# Redesigning a minibinder against the ferric uptake regulation protein

The target was the ferric uptake regulation protein from Sutterellaceae.

Target sequence: MPRSTRYTTRQRAAVLACLKERTGQYLGVQDVADAVKKLGVSVGLTTIYRNLDTLVEEGAVRKFVVDKNSAAVYEYLDDPHTEEFHVKCRACGTLFHLRCSEIERMAAALSGHLLEDHGVELDFQSSVIQGLCKDCRAKADAAKAAAADQTIENG

Starting binder: GFELRLGPFRVRARRRGAIVYVLVRGRLPEPPSLDEVPRLVERVARRVERRIGFRLRVLEAIVDRKDRELEAEIRFRIYRAYVRRPEEEQ

Predicted structure:
Amino acid sequence: MPRSTRYTTRQRAAVLACLKERTGQYLGVQDVADAVKKLGVSVGLTTIYRNLDTLVEEGAVRKFVVDKNSAAVYEYLDDPHTEEFHVKCRACGTLFHLRCSEIERMAAALSGHLLEDHGVELDFQSSVIQGLCKDCRAKADAAKAAAADQTIENG
Amino acid sequence: GFELRLGPFRVRARRRGAIVYVLVRGRLPEPPSLDEVPRLVERVARRVERRIGFRLRVLEAIVDRKDRELEAEIRFRIYRAYVRRPEEEQ
Repeated sequence: MPRSTRYTTRQRAAVLACLKERTGQYLGVQDVADAVKKLGVSVGLTTIYRNLDTLVEEGAVRKFVVDKNSAAVYEYLDDPHTEEFHVKCRACGTLFHLRCSEIERMAAALSGHLLEDHGVELDFQSSVIQGLCKDCRAKADAAKAAAADQTIENG
Repeated sequence: GFELRLGPFRVRARRRGAIVYVLVRGRLPEPPSLDEVPRLVERVARRVERRIGFRLRVLEAIVDRKDRELEAEIRFRIYRAYVRRPEEEQ
């Protein structure tokens, strides 16, 4: 491969890495340029635009323009097969997200089983599961221990 | 192409190969906030997926919020066939 092609790959990798580090955030071109510069990769804004446009066409990055006079913003788009749990605490109402490789493996296994054996497709990405957040679970555990101590004294 | 409704929005869609071009138009009591725009785009994606039988990724959305009107031009890419829902019948 020509040297220019290898240099272009390095520039692309730097742009992608900066967006991946900031998953869930929308970044403008200047934000990306600043982050790439901190990695020691020297590129102009025209090159940043080209890399972002290429990544959008490949589906790795999504682009939003909100109101016509605003600059575009970009976000890294995870693999569509990546699962995350959306959980709402039934006690305090806090909505939170859980995502890790173990959750991904378990979600894939559950989805596969349900489809194969029950003909059911789960849509984890658009589903919100009721649960108990860490703080509310700790409160419930403490209240249960306190109640158990009272019961032992009376009995 | 085809057209469908999603709440107050009319959604018009055209497929060219692996790309689905979508135009969304509607009137709202208030324009959506910036934070609500990506959620709207994802809702549009899910509704279009059910109609065409393919899963979609958002490539680009250009949203114009003028007065109480919203217009969005969205490009989706097809990335796999839609898996049938259990209640879907022929």

All structures and binding effects described here were computed, and none was measured.

## 1. Val83Ala and Glu88Asp

Predicted affinity stayed about level, so the starting binder remained the parent. Neither position, one in a loop and one in the second helix, touched the target steadily before or after. The binder shifted and its Tyr79 gained a hydrogen bond to target Asp79, without evident benefit.

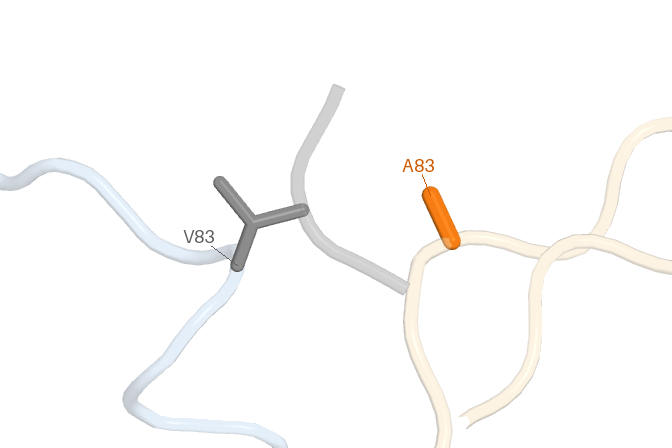
Val83Ala, with no target residue near enough to draw; close-ups show old side chains in gray, new ones in orange and target residues in blue. Dashes in these pictures mark polar contacts in a single prediction; the description keeps to bonds found in a majority of the models.

## 2. Val63Phe and Pro86Val

This mutant was predicted to bind better and became the parent. In the binder's fourth strand, Val63 had made backbone hydrogen bonds with target Val65 and Asp67. Phe63 bonded with Val65 and Lys68 instead and rested against Val66, which binder Arg65 released. Position 86 stayed clear of the target, so the added hydrophobic contact was the likelier cause, though neither replacement was tested alone.

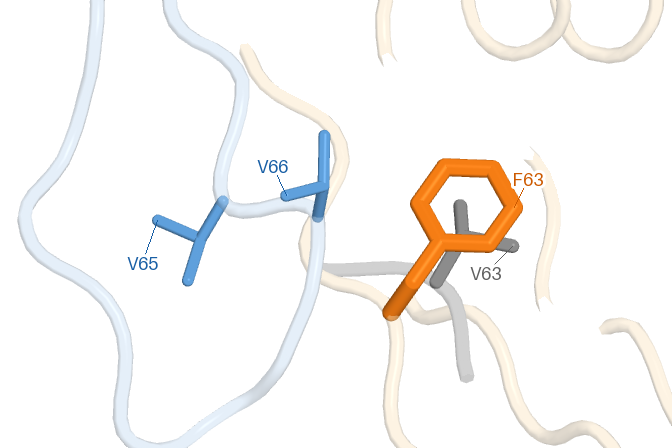
Val63Phe beside target Val65 and Val66.

## 3. Leu34Val and Ala61Ile

Predicted affinity fell sharply. In the first helix, Leu34 had grazed target Val66 and Val73, whereas the shorter valine reached only Val66. Ile61, in the fourth strand, kept alanine's backbone bonds to target Lys63 and Val65 and its contact with Phe64. However, binder Pro38 and Val41 lost target Tyr26 and Phe64, respectively, suggesting that the bulkier isoleucine pushed the helix away.

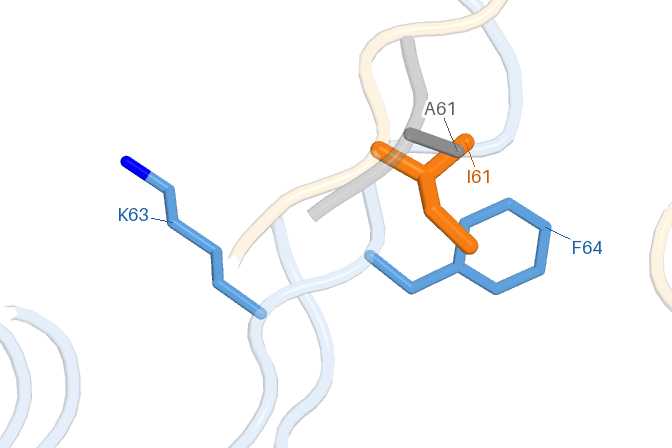
Ala61Ile with target Lys63 and Phe64, the old binder overlaid on the new pose.

## 4. Leu34Asn

The mutant was inferior by the score. Asn34 lay against target Val66 but missed Val73, and binder Val37 lost target Phe64. A polar amide probably suited this hydrophobic patch less well than leucine.

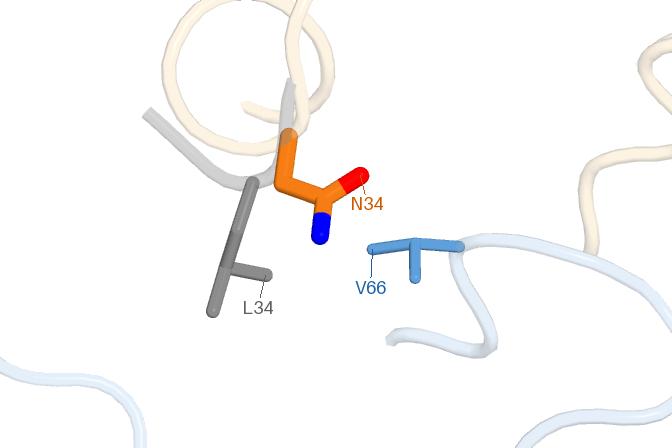
Leu34Asn near target Val66, the old binder overlaid on the new pose.

## 5. Glu60Met and Phe63Asp

Predicted binding was far worse, and no reliable complex emerged. The fourth-strand Glu60 had formed a salt bridge with target Lys63, which neutral methionine could not make. Aspartate also put a charge where Phe63 had covered target Val66. Either change could have been responsible.

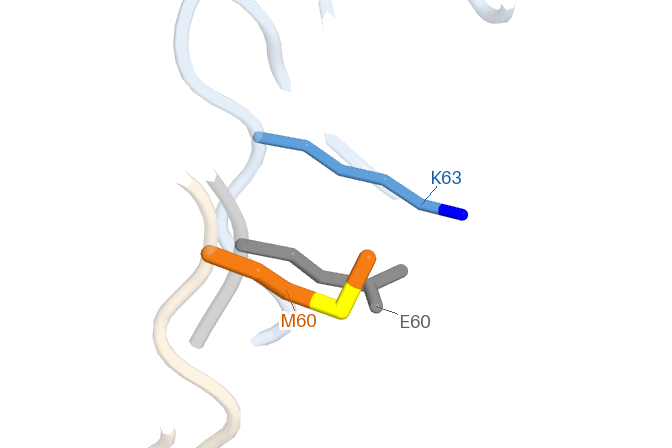
Glu60Met beside target Lys63, the mutant placed on the parent's pose.

## 6. Glu42Thr and Arg75Asn

Predicted affinity fell. Glu42 in the first helix had paired with target Arg62, and Arg75 in the fifth strand with target Glu57. Neither short, neutral substitute held a steady contact, suggesting that at least one of these salt bridges mattered.

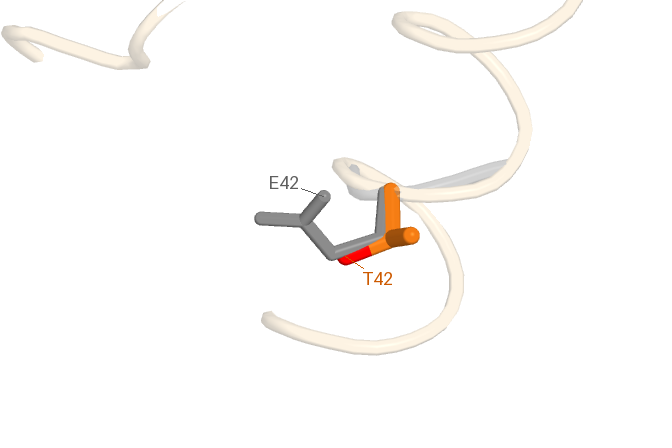
Glu42Thr, the old binder overlaid on the new pose, with no target residue near enough to draw.

## 7. Arg57Tyr and Asp64Ser

This pair was predicted to bind much worse, leaving the binder's placement uncertain. Both sites lay in the fourth strand. Arg57 had hydrogen-bonded to the backbone of target Gly59 and leaned on Leu77, an arrangement a rigid tyrosine ring might not reproduce. Asp64 had touched target Lys68 while sitting near the like-charged Asp67.

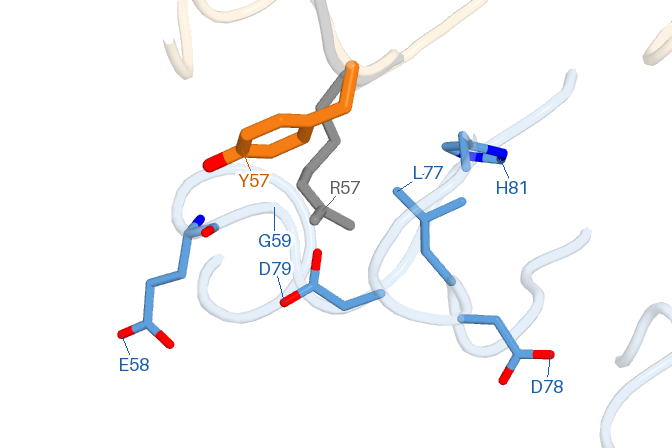
Arg57Tyr near target Gly59, Leu77 and Asp78, the mutant placed on the parent's pose.

## 8. Glu60Tyr and Phe63Leu

The mutant was far inferior by the score and could not be placed reliably. Tyrosine removed the charge that had paired with target Lys63, while leucine offered target Val66 a smaller, nonaromatic partner. Since leucine was still hydrophobic, suspicion fell on losing Glu60, though the effects were not separated.

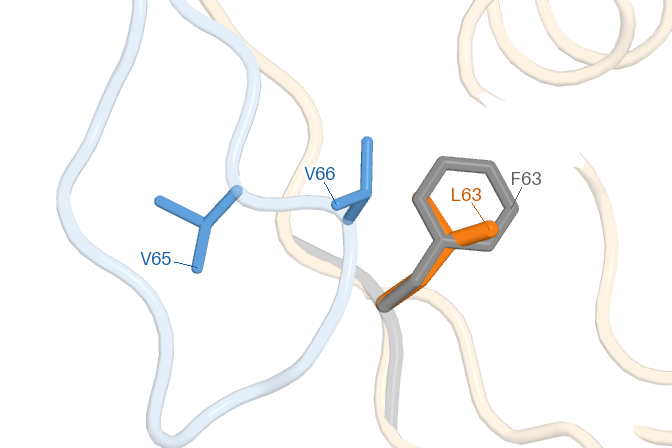
Phe63Leu beside target Val65 and Val66, the mutant placed on the parent's pose.

## 9. Val37Ala and Val83Ala

Predicted affinity rose, and this mutant became the parent. Val37 in the first helix had pressed against target Phe64 and Val66, which alanine only brushed. Position 83 again made no steady contact. The contacts did not explain the gain, although alanine generally favors helices and might have let this one settle more comfortably.

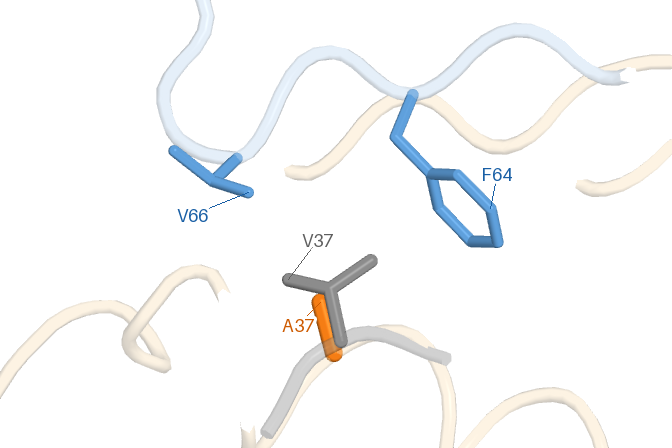
Val37Ala with target Phe64 and Val66, the old binder overlaid on the new pose.

## 10. Leu59Ile and Phe63His

Binding was predicted to be far worse, with no dependable pose. Leu59 in the fourth strand had touched target Val56 and made a backbone bond with target Lys63. Isoleucine's different branching might have disturbed that fit, and the more polar histidine might have suited target Val66 less than phenylalanine did.

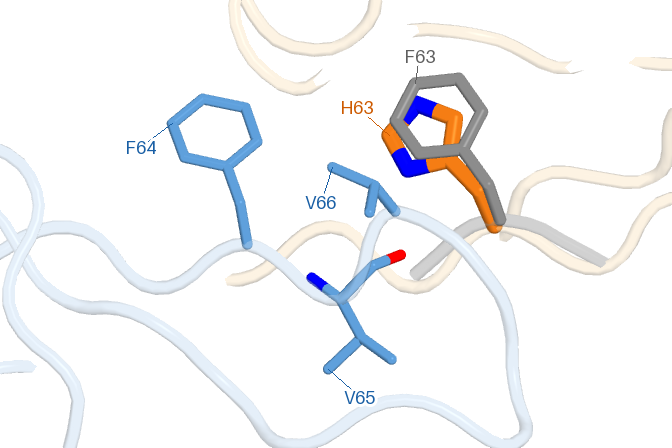
Phe63His beside target Phe64, Val65 and Val66, the mutant placed on the parent's pose.

## 11. Arg57Ala and Asp64Ser

The mutant was predicted to bind worse. In this parent, Arg57 had bonded to the backbone of target Gly59 and Asp78 and lain against Leu77 and Pro80; alanine kept none of this. Ser64 still touched target Lys68 and removed the like-charge pairing with Asp67, while binder Glu73 gained a salt bridge to Lys68. Losing the arginine therefore seemed the likelier cost.

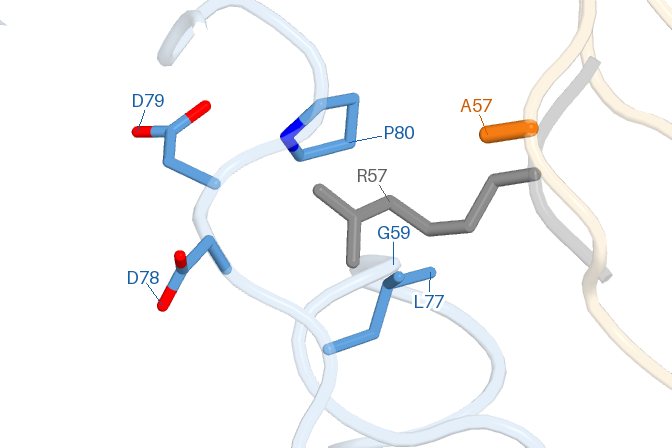
Arg57Ala with target Gly59, Leu77, Asp78, Asp79 and Pro80.

## 12. Ala37Asn and Arg57Gln

Predicted affinity dropped steeply, and no trustworthy pose was found. Asparagine brought a polar group to where Ala37 had brushed target Phe64 and Val66. Glutamine, shorter than arginine and uncharged, was probably less able to bridge the backbone of target Gly59 and Asp78. Either could have contributed.

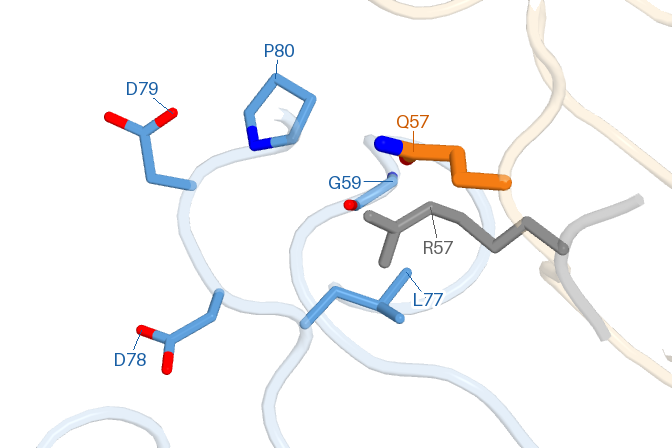
Arg57Gln with target Gly59, Leu77, Asp78, Asp79 and Pro80.

## 13. Glu42Ile and Ala61Ile

By the score, this mutant was greatly inferior. Position 42 traded its salt bridge with target Arg62 for contact with Ser126. Ile61 kept its backbone bonds and its contact with target Phe64, but binder Pro38 and Val41 both lost that ring, and Pro38 also left Tyr26. The resemblance to mutant 3 supported the inference that a large residue at 61 displaced the helix.

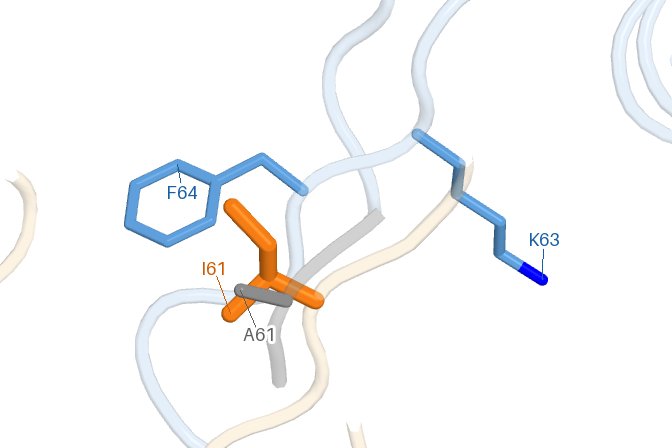
Ala61Ile with target Lys63 and Phe64, the old binder overlaid on the new pose.

## 14. Pro38Val

This replacement was predicted to bind better and was carried forward. Like proline, Val38 in the first helix lay against target Tyr26 and Phe64. As the pose adjusted, binder Leu34 settled onto target Val73, binder Val58 reached Phe64, and binder Arg77 bonded to the backbone of target Glu57. Valine restored a backbone NH while staying hydrophobic, which may have helped the helix fit.

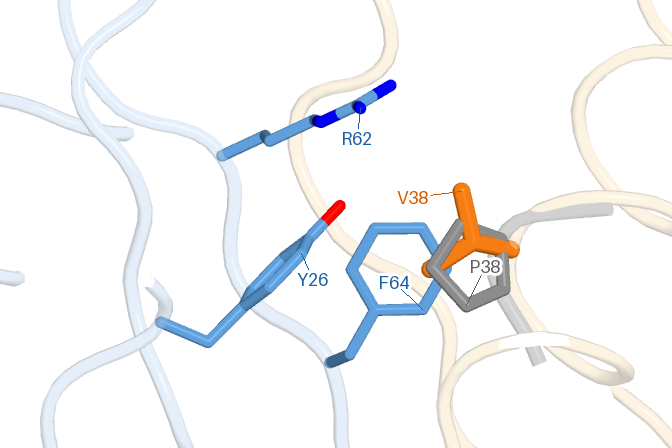
Pro38Val with target Tyr26, Arg62 and Phe64.

## 15. Arg55Asn

Predicted affinity was essentially unchanged, and the parent was kept. Arg55 in the fourth strand had only skimmed target Thr82, and asparagine made no steady contact. That peripheral touch apparently contributed little.

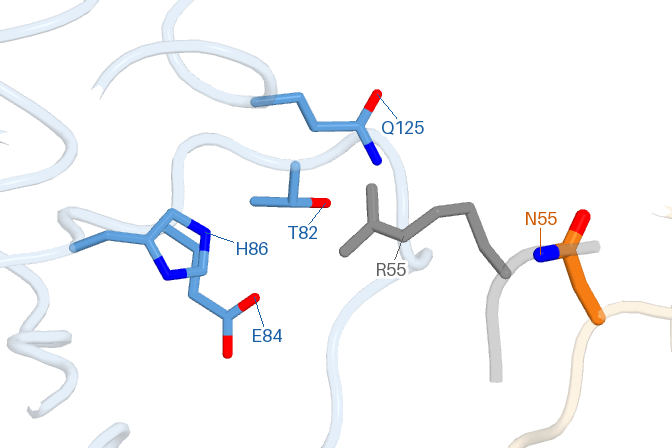
Arg55Asn near target Thr82, Glu84, His86 and Gln125.

## 16. Val38Asp and Phe63Asp

The mutant was predicted to bind far worse and gave no credible complex. Val38 had covered target Tyr26 and Phe64, and Phe63 had covered target Val66. Burying carboxylates against such surfaces would be costly, and Asp63 might also have been repelled by target Asp67.

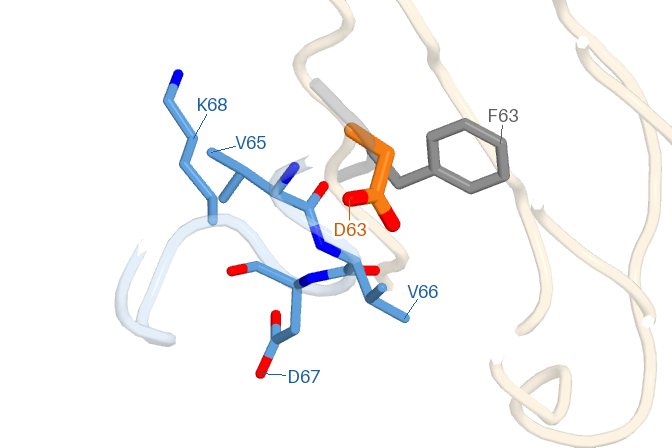
Phe63Asp near target Val65, Val66, Asp67 and Lys68, the mutant placed on the parent's pose.

## The resulting design

Mutant 14 was the best overall, carrying Val37Ala, Pro38Val, Val63Phe, Val83Ala and Pro86Val. It was predicted to bind far better than the starting binder, with a confidently modelled interface.

Final binder: GFELRLGPFRVRARRRGAIVYVLVRGRLPEPPSLDEAVRLVERVARRVERRIGFRLRVLEAIFDRKDRELEAEIRFRIYRAYARRVEEEQ

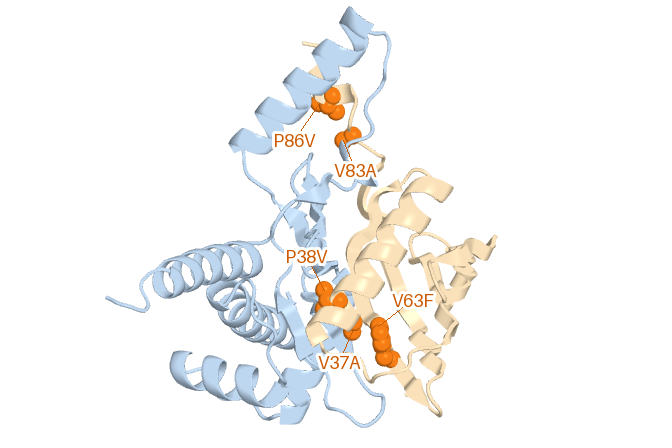
The final complex, with the target in pale blue, the binder in pale orange and the changed side chains as orange spheres.

## What the predictions favored

The preferred designs paired the binder's fourth strand with the target, through backbone bonds from Leu59, Ala61 and Phe63 to target Lys63, Val65 and Lys68. Alongside, they covered the hydrophobic patch of target Tyr26, Phe64, Val66 and Val73 with binder Leu34, Val38, Val41 and Phe63, keeping small alanines at 37 and 61.

Around this core, the predictions favored binder Glu42 opposite target Arg62, Glu60 opposite target Lys63, Arg75 opposite target Glu57, and a long Arg57 reaching the backbone of target Gly59 and Asp78. Binder positions 55 and 88 appeared tolerant.

They disfavored polar or charged groups on the hydrophobic patch, extra bulk at binder position 61, and removal of Arg57 or the salt bridges. Most of these lessons came from paired replacements, so each residue's share remained an inference.